Mutations in a minibinder against a pentapeptide repeat protein

The site on this pentapeptide repeat-containing protein from Pseudomonadota is built mostly from loops, with acidic, basic and amide side chains scattered around a few hydrophobic ones. Covering such a surface means displacing water from polar groups, and a binder has to repay that cost through its own contacts.

Target sequence: MISLCFETGECRVFDQDNLPGANLDGLSLHRAQFDGLDARATTFIGSDLRNASFIEADLTAADMRGATLANALFNGARLRNVDLSRALAASADFSGADLRAANLAEADIGGAVFKGSNLCGADLRARRIEKAEFQLAMFNDSTRWPAGFDPVAQGAVRQSDDSAFEVPSEEIL

Starting minibinder, 66 residues: MTRAERKERRKQAYILGRKIKIAEAIVHPEDADFEPDADTRAEVAPEERSDEGIERLKREREELLK

A model of the two together, with the target as the first chain:
Amino acid sequence: MISLCFETGECRVFDQDNLPGANLDGLSLHRAQFDGLDARATTFIGSDLRNASFIEADLTAADMRGATLANALFNGARLRNVDLSRALAASADFSGADLRAANLAEADIGGAVFKGSNLCGADLRARRIEKAEFQLAMFNDSTRWPAGFDPVAQGAVRQSDDSAFEVPSEEIL
Amino acid sequence: MTRAERKERRKQAYILGRKIKIAEAIVHPEDADFEPDADTRAEVAPEERSDEGIERLKREREELLK
């Protein structure tokens, strides 16, 4: 059993052994609070996570395909290898998040903020990217962008493919 | 101020930033990237639903980030 609390102060119990690797697909998780939690490999496919908070959460390898994430907070979150493809992430705040090798293909990121995030190796062939903010976001030659998008003109900073981009050793160490 | 207190203030600033985006979507729906539903709109007090209210929230946020 895991317990999740919401910004209303309400807490709900879910019939899952642990949050890491849990199946939270297709659920109503509007305003749920995941701050600082270990949600590695948790699935949220098609879940309603509007206004949810994942501040400094570990979402490494989580599956959020098609999730509704409007206005969600991911500040400082670990999102390496996360699948956000086709997610509806309008106005979501990824500031300072580690999005290395994340998949945002076909996601809606209109109004989303990637300030200071690590996008090295990520797939950013997303919708409404021209409305997203990339000041000081880091990317490398493995990062994929929509045709005609210039990340440097949007304030992003190019990194080398084989430098500080390397996956931190927390999964290895 | 301690490191833990600074970290908590920064977290509060992020949460306030989310509220500001909701308020902006209410006051300026033509520029909004999402449409807040009734529960989302309720996060913004009536006195915060104006350009003056939004500016006050932004000043509060900046203060948290000092």
């Amino acid at each position: 059993m895991i317990s999740l609390c919401f910004e209303t102060g309400e807490c709900r119990v879910f019939d899952q052994d642990n949050l890491p690797g849990a199946n939270l697909d297709g659920l109503s998780l509007h305003r749920a609070q995941f701050d600082g939690l270990d949600a590695r490999a948790t699935t949220f496919i098609g879940s309603d996570l509007r206004n949810a908070s994942f501040i400094e959460a570990d979402l490494t390898a989580a599956d959020m395909r098609g999730a509704t994430l409007a206005n969600a907070l991911f500040n400082g979150a670990r999102l390496r290898n996360v699948d956000l493809s086709r997610a509806l992430a309008a106005s979501a705040d990824f500031s300072g998040a580690d999005l290395r090798a994340a998949n945002l293909a076909e996601a809606d990121i209109g109004g989303a903020v990637f300030k200071g995030s690590n996008l090295c190796g990520a797939d950013l062939r997303a919708r409404r990217i021209e409305k997203a903010e990339f000041q000081l976001a880091m990317f490398n030659d493995s990062t994929r962008w929509p045709a005609g998008f210039d990340p440097v003109a949007q304030g992003a900073v190019r990194q080398s493919d084989d430098s500080a981009f390397e996956v931190p050793s927390e999964e290895i160490l | 101020m301690t490191r833990a207190e600074r970290k908590e203030r920064r977290k509060q600033a992020y949460i306030l930033g989310r509220k500001i985006k909701i308020a902006e979507a209410i006051v300026h729906p033509e520029d909004a990237d999402f449409e807040p539903d009734a529960d989302t709109r309720a996060e913004v007090a009536p006195e915060e639903r104006s350009d003056e209210g939004i500016e006050r929230l932004k000043r509060e946020r900046e203060e948290l980030l000092k």

All structures and outcomes here come from computation, and none has been measured in an assay. Each variant is one mutation made on the working design, meaning the best so far, and is compared with it. Mutations are always in the binder, and target residues are marked as such.

The first variant is R18F. In the starting design, R18 on helix 1 forms a salt bridge with target E7, hydrogen bonds to the backbone of target N51, and lies against target N51, N71 and L73. Its own backbone also bonds to target N71. The predicted consequence is greatly weakened binding. No reliable pose emerges, plausibly because a phenyl ring supplies neither the charge nor the hydrogen bond donors of arginine.

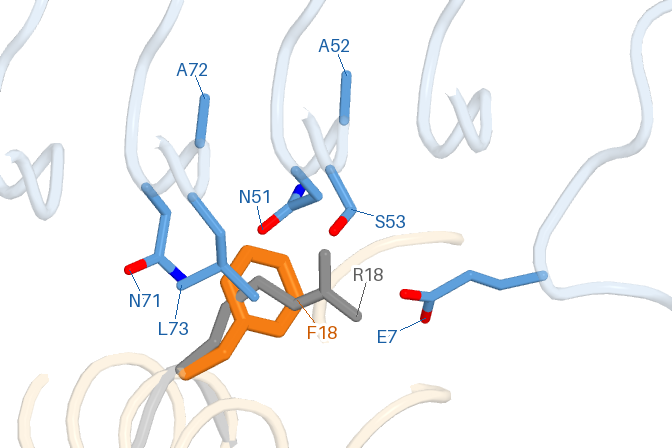
R18F laid onto the earlier pose, with the old side chain in gray, the new one in orange, and target residues including E7, N51 and L73 in blue. Dashes in these pictures mark polar contacts in a single prediction; the text follows the consensus of the predictions, so the two can differ.

K21T changes a helix 1 lysine that hydrogen bonds to the backbone of target G111. With this mutation, the complex is expected to be far less stable. The binder cannot be placed with confidence. Threonine is probably too short to reach that backbone, and its branching also suits a helix less well.

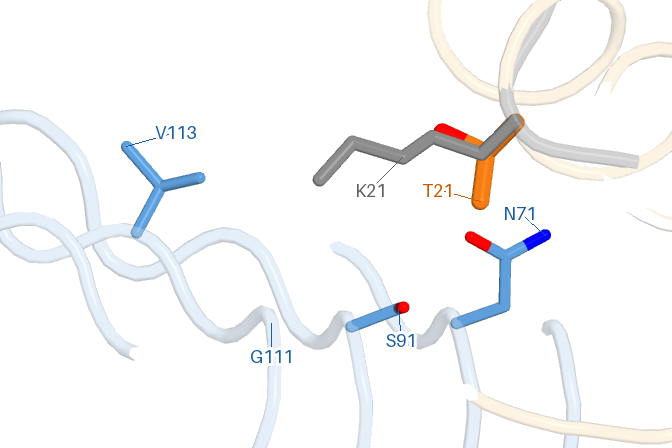
K21T laid onto the earlier pose, beside target N71, S91, G111 and V113.

R18A cuts the arginine that pairs with target E7 down to a methyl group. Predicted affinity is severely compromised. The modelled placement is uncertain, but since alanine suits a helix, the likely cause is the loss of the side chain's contacts.

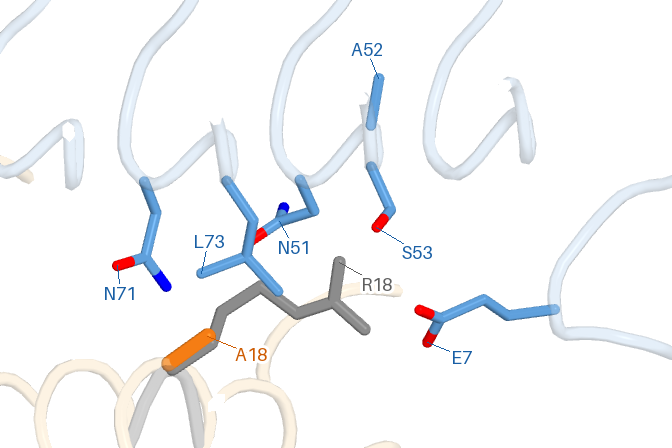
R18A laid onto the earlier pose, near target E7, N51, N71 and L73.

R18H puts an imidazole where arginine reaches target E7 and N51. According to the prediction, this makes the binder much worse at holding the target. There is no dependable pose to inspect. Histidine can hydrogen bond, but it is shorter and mostly neutral, so it probably cannot replace the salt bridge.

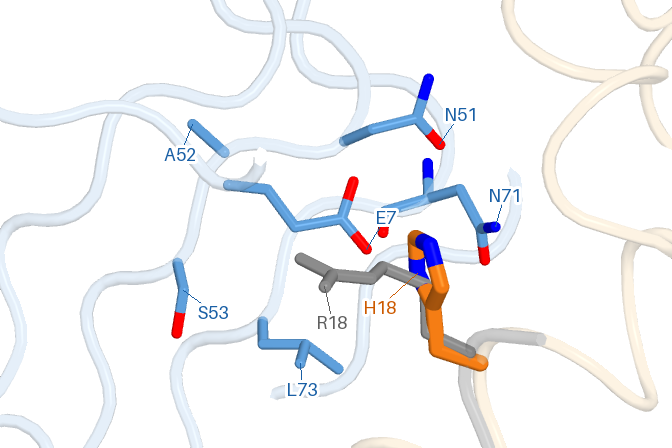
R18H with target E7, N51, N71 and L73.

R18L offers a purely aliphatic side chain where arginine rests against target L73 and its polar neighbors. The computed result is much weaker binding. The complex has no well-defined arrangement, which suggests that hydrophobic contact alone cannot stand in for arginine's polar tip.

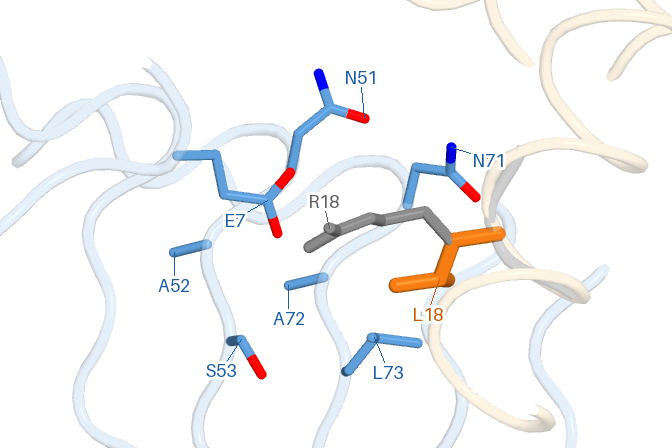
R18L laid onto the earlier pose, near target E7, N51, N71 and L73.

R18S places a small hydroxyl side chain at the position that bridges target E7 and N51. Assuming the binder acquires it, the complex is predicted to be less stable. The binder shifts, and S18 hydrogen bonds to target N71 through both side chain and backbone while touching target L73. These bonds may explain why the loss is milder than with the preceding replacements, though the salt bridge is gone.

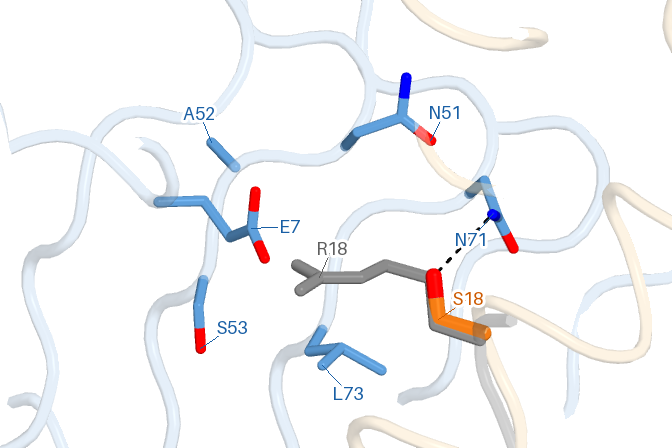
R18S with target E7, N51, N71 and L73.

F34S removes a ring in the binder's loop that sits against target A70, N71 and S91. Predicted affinity is essentially unaltered. S34 only grazes target A90 and S91. Elsewhere, binder D39 meets target H30, while binder R18 loses its backbone bond to target N71 and binder D33 loses its salt bridges to target R128 and K131. The ring appears dispensable, but with no gain the working design keeps F34.

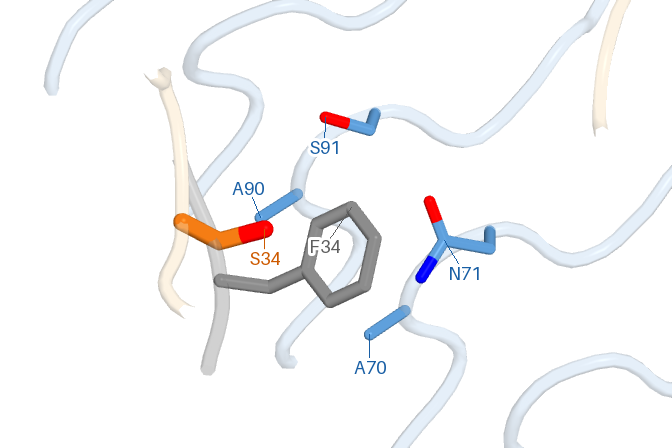
F34S with target A70, N71, A90 and S91.

R18E reverses the charge of the residue paired with target E7. The prediction has the binder holding the target far less well. It yields no trustworthy pose, and repulsion between the two carboxylates may add to the loss of arginine's bonds.

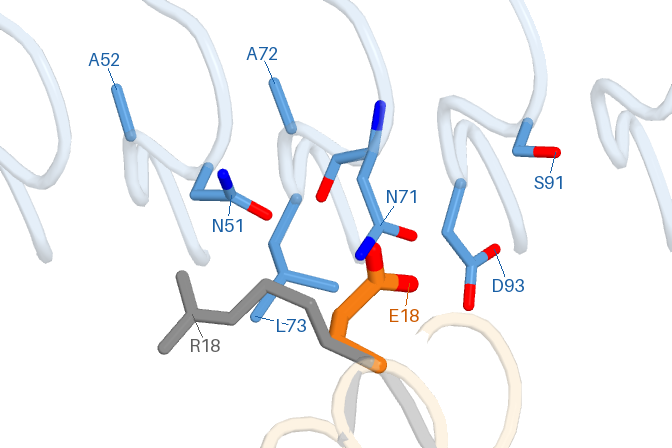
R18E laid onto the earlier pose, near target N51, N71, L73 and D93.

I15Y enlarges a helix 1 residue that only brushes target I55 and L73. The predicted consequence is greatly strengthened binding. Y15 lies against target E7, S53, I55 and L73 and hydrogen bonds to target D35 and S53, while binder F34 loses touch with target A70. Tyrosine seems to suit this mixed patch, with a ring to cover the hydrophobic pair and a hydroxyl to reach the polar edge. I15Y joins the working design.

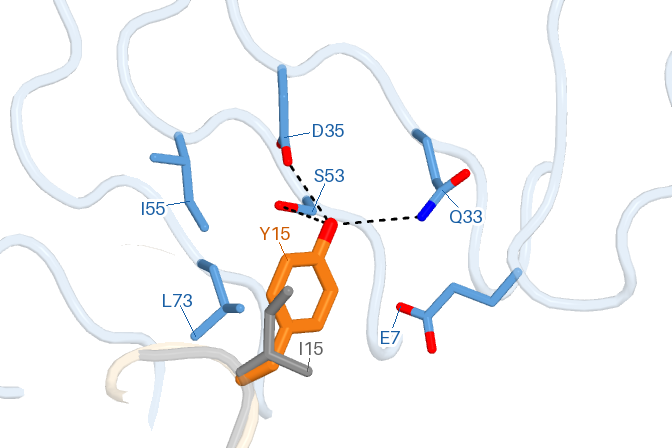
I15Y with target E7, D35, S53, I55 and L73.

T40L replaces a helix 2 threonine that, in the current working design, hydrogen bonds to target N51. With leucine there, the complex is expected to be far less stable. L40 still touches target N51 but cannot bond to it through its side chain. Extra bulk against a polar surface is a possible cause.

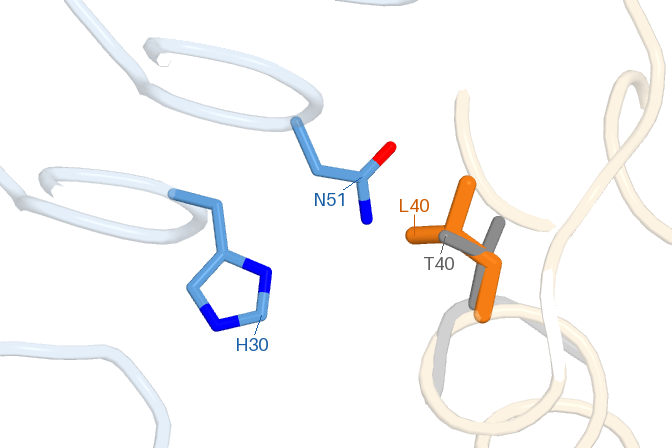
T40L with target H30 and N51.

R18L is now made with Y15 present, where arginine still pairs with target E7 and contacts target N51, N71 and L73. Computed affinity is badly compromised. Once more the binder finds no convincing placement, so the tyrosine apparently cannot make up for the arginine.

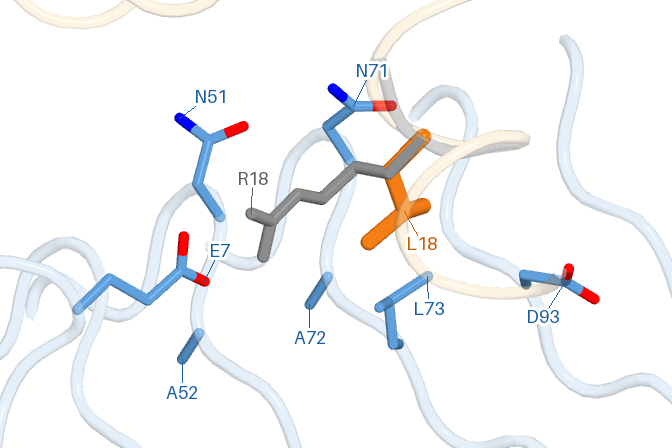
R18L laid onto the pose of the Y15 design, near target E7, N51, N71 and L73.

T40Q exchanges the hydroxyl bonded to target N51 for a longer amide. According to the prediction, the binder becomes much worse at holding the target. Yet Q40 both bonds to and rests on target N51, binder E43 gains a hydrogen bond to the same residue, and binder F34 regains target A70. The contacts do not explain the loss. Leucine and glutamine are both larger than threonine, so size may be what matters.

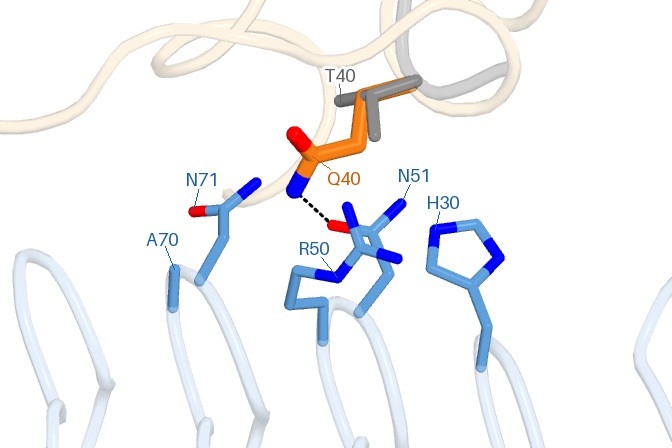
T40Q with target H30, R50, N51, A70 and N71.

Y14A removes a helix 1 ring that lies on target I55 and N75. The modelled effect is stronger binding. A14 keeps the contact with target N75, and binder K7 now presses against target E56. A smaller residue may let the helix settle more comfortably, though the contacts give only a hint of this. Y14A is carried forward with I15Y.

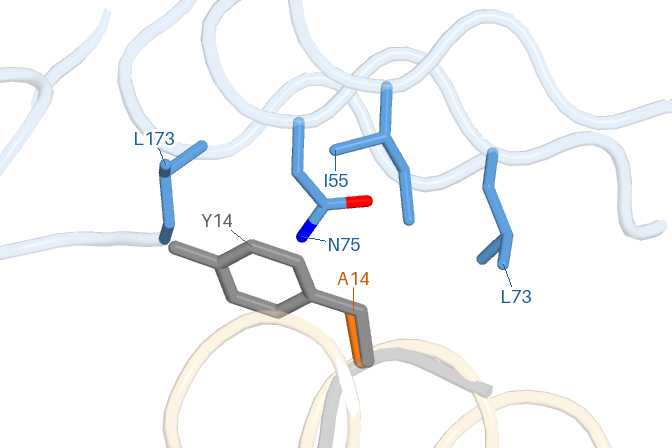
Y14A with target I55, L73, N75 and L173.

D33H changes a loop aspartate that rests on target G110 and G111, forms salt bridges with target R128 and K131, and bonds through its backbone to target R128. Assuming the binder acquires it, the complex is predicted to be about as stable as before. H33 loses the salt bridges but keeps the glycine contacts and backbone bond and touches target K131. Binder K21 gains a bond to the backbone of target S91, which may offset the loss. The mutation is not kept.

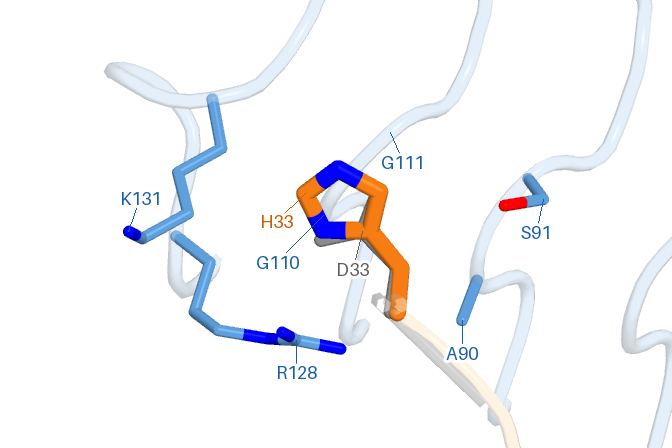
D33H with target G110, G111, R128 and K131.

D33N neutralizes the same partner of target R128 and K131 with little change in shape. Predicted affinity stays about the same. N33 retains the glycine contacts and backbone bond, and binder K21 again reaches the backbone of target S91. Both variants suggest that the charge at 33 adds little on balance, as is common for salt bridges open to water. The working design keeps D33.

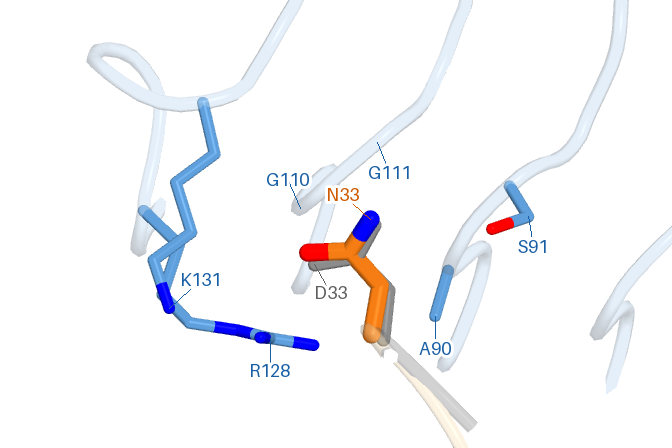
D33N with target G110, G111, R128 and K131.

E43M replaces a helix 2 glutamate that forms a salt bridge with target R31 and lies near the like charge of target E7. The prediction makes the binder better at holding the target. M43 lies against target R31 and N51, while binder D33 loses its salt bridge to target K131. Relief of repulsion and the new packing probably outweigh the lost ion pairs. E43M is kept.

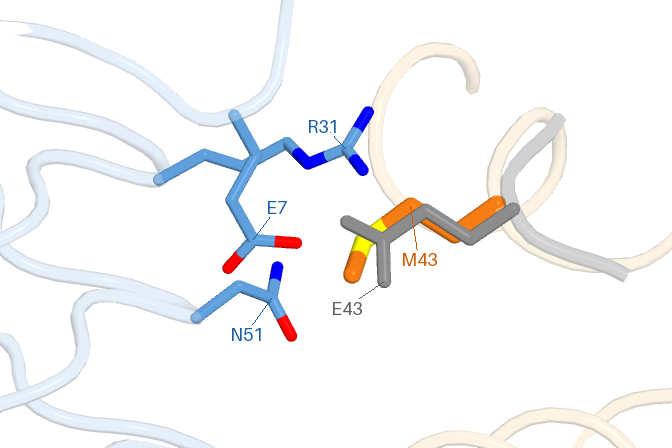
E43M with target E7, R31 and N51.

The best design of the series carries Y14A/I15Y/E43M. It is predicted to bind far better than the start, with a confidently modelled interface.

Final sequence: MTRAERKERRKQAAYLGRKIKIAEAIVHPEDADFEPDADTRAMVAPEERSDEGIERLKREREELLK

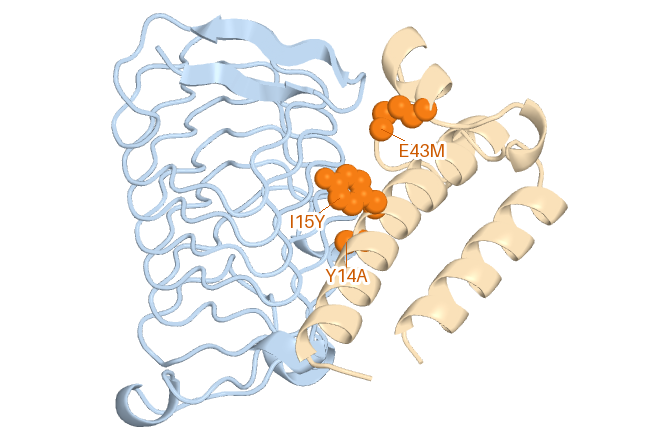
The whole final complex, with the target in pale blue, the binder in pale orange, and the side chains of Y14A/I15Y/E43M as orange spheres.

The predictions favor a binder whose first helix carries the interface through arginine at 18, reaching target E7 and the backbone of target N51; tyrosine at 15, covering target I55 and L73 while bonding to target D35 and S53; and lysine at 21, reaching the backbone of target G111. They prefer small alanine to tyrosine at 14 and, on helix 2, compact threonine at 40 and uncharged methionine at 43. Binder R3, K7, K11 and D37 pair with target E170, E56, D35 and R50 respectively, and binder R10 meets the target's C-terminal end, but no variant tests these. Loop positions 33 and 34 tolerate the replacements tried. The predictions argue against replacing R18, shortening K21 to threonine, enlarging position 40, or leaving an acidic side chain close to target E7.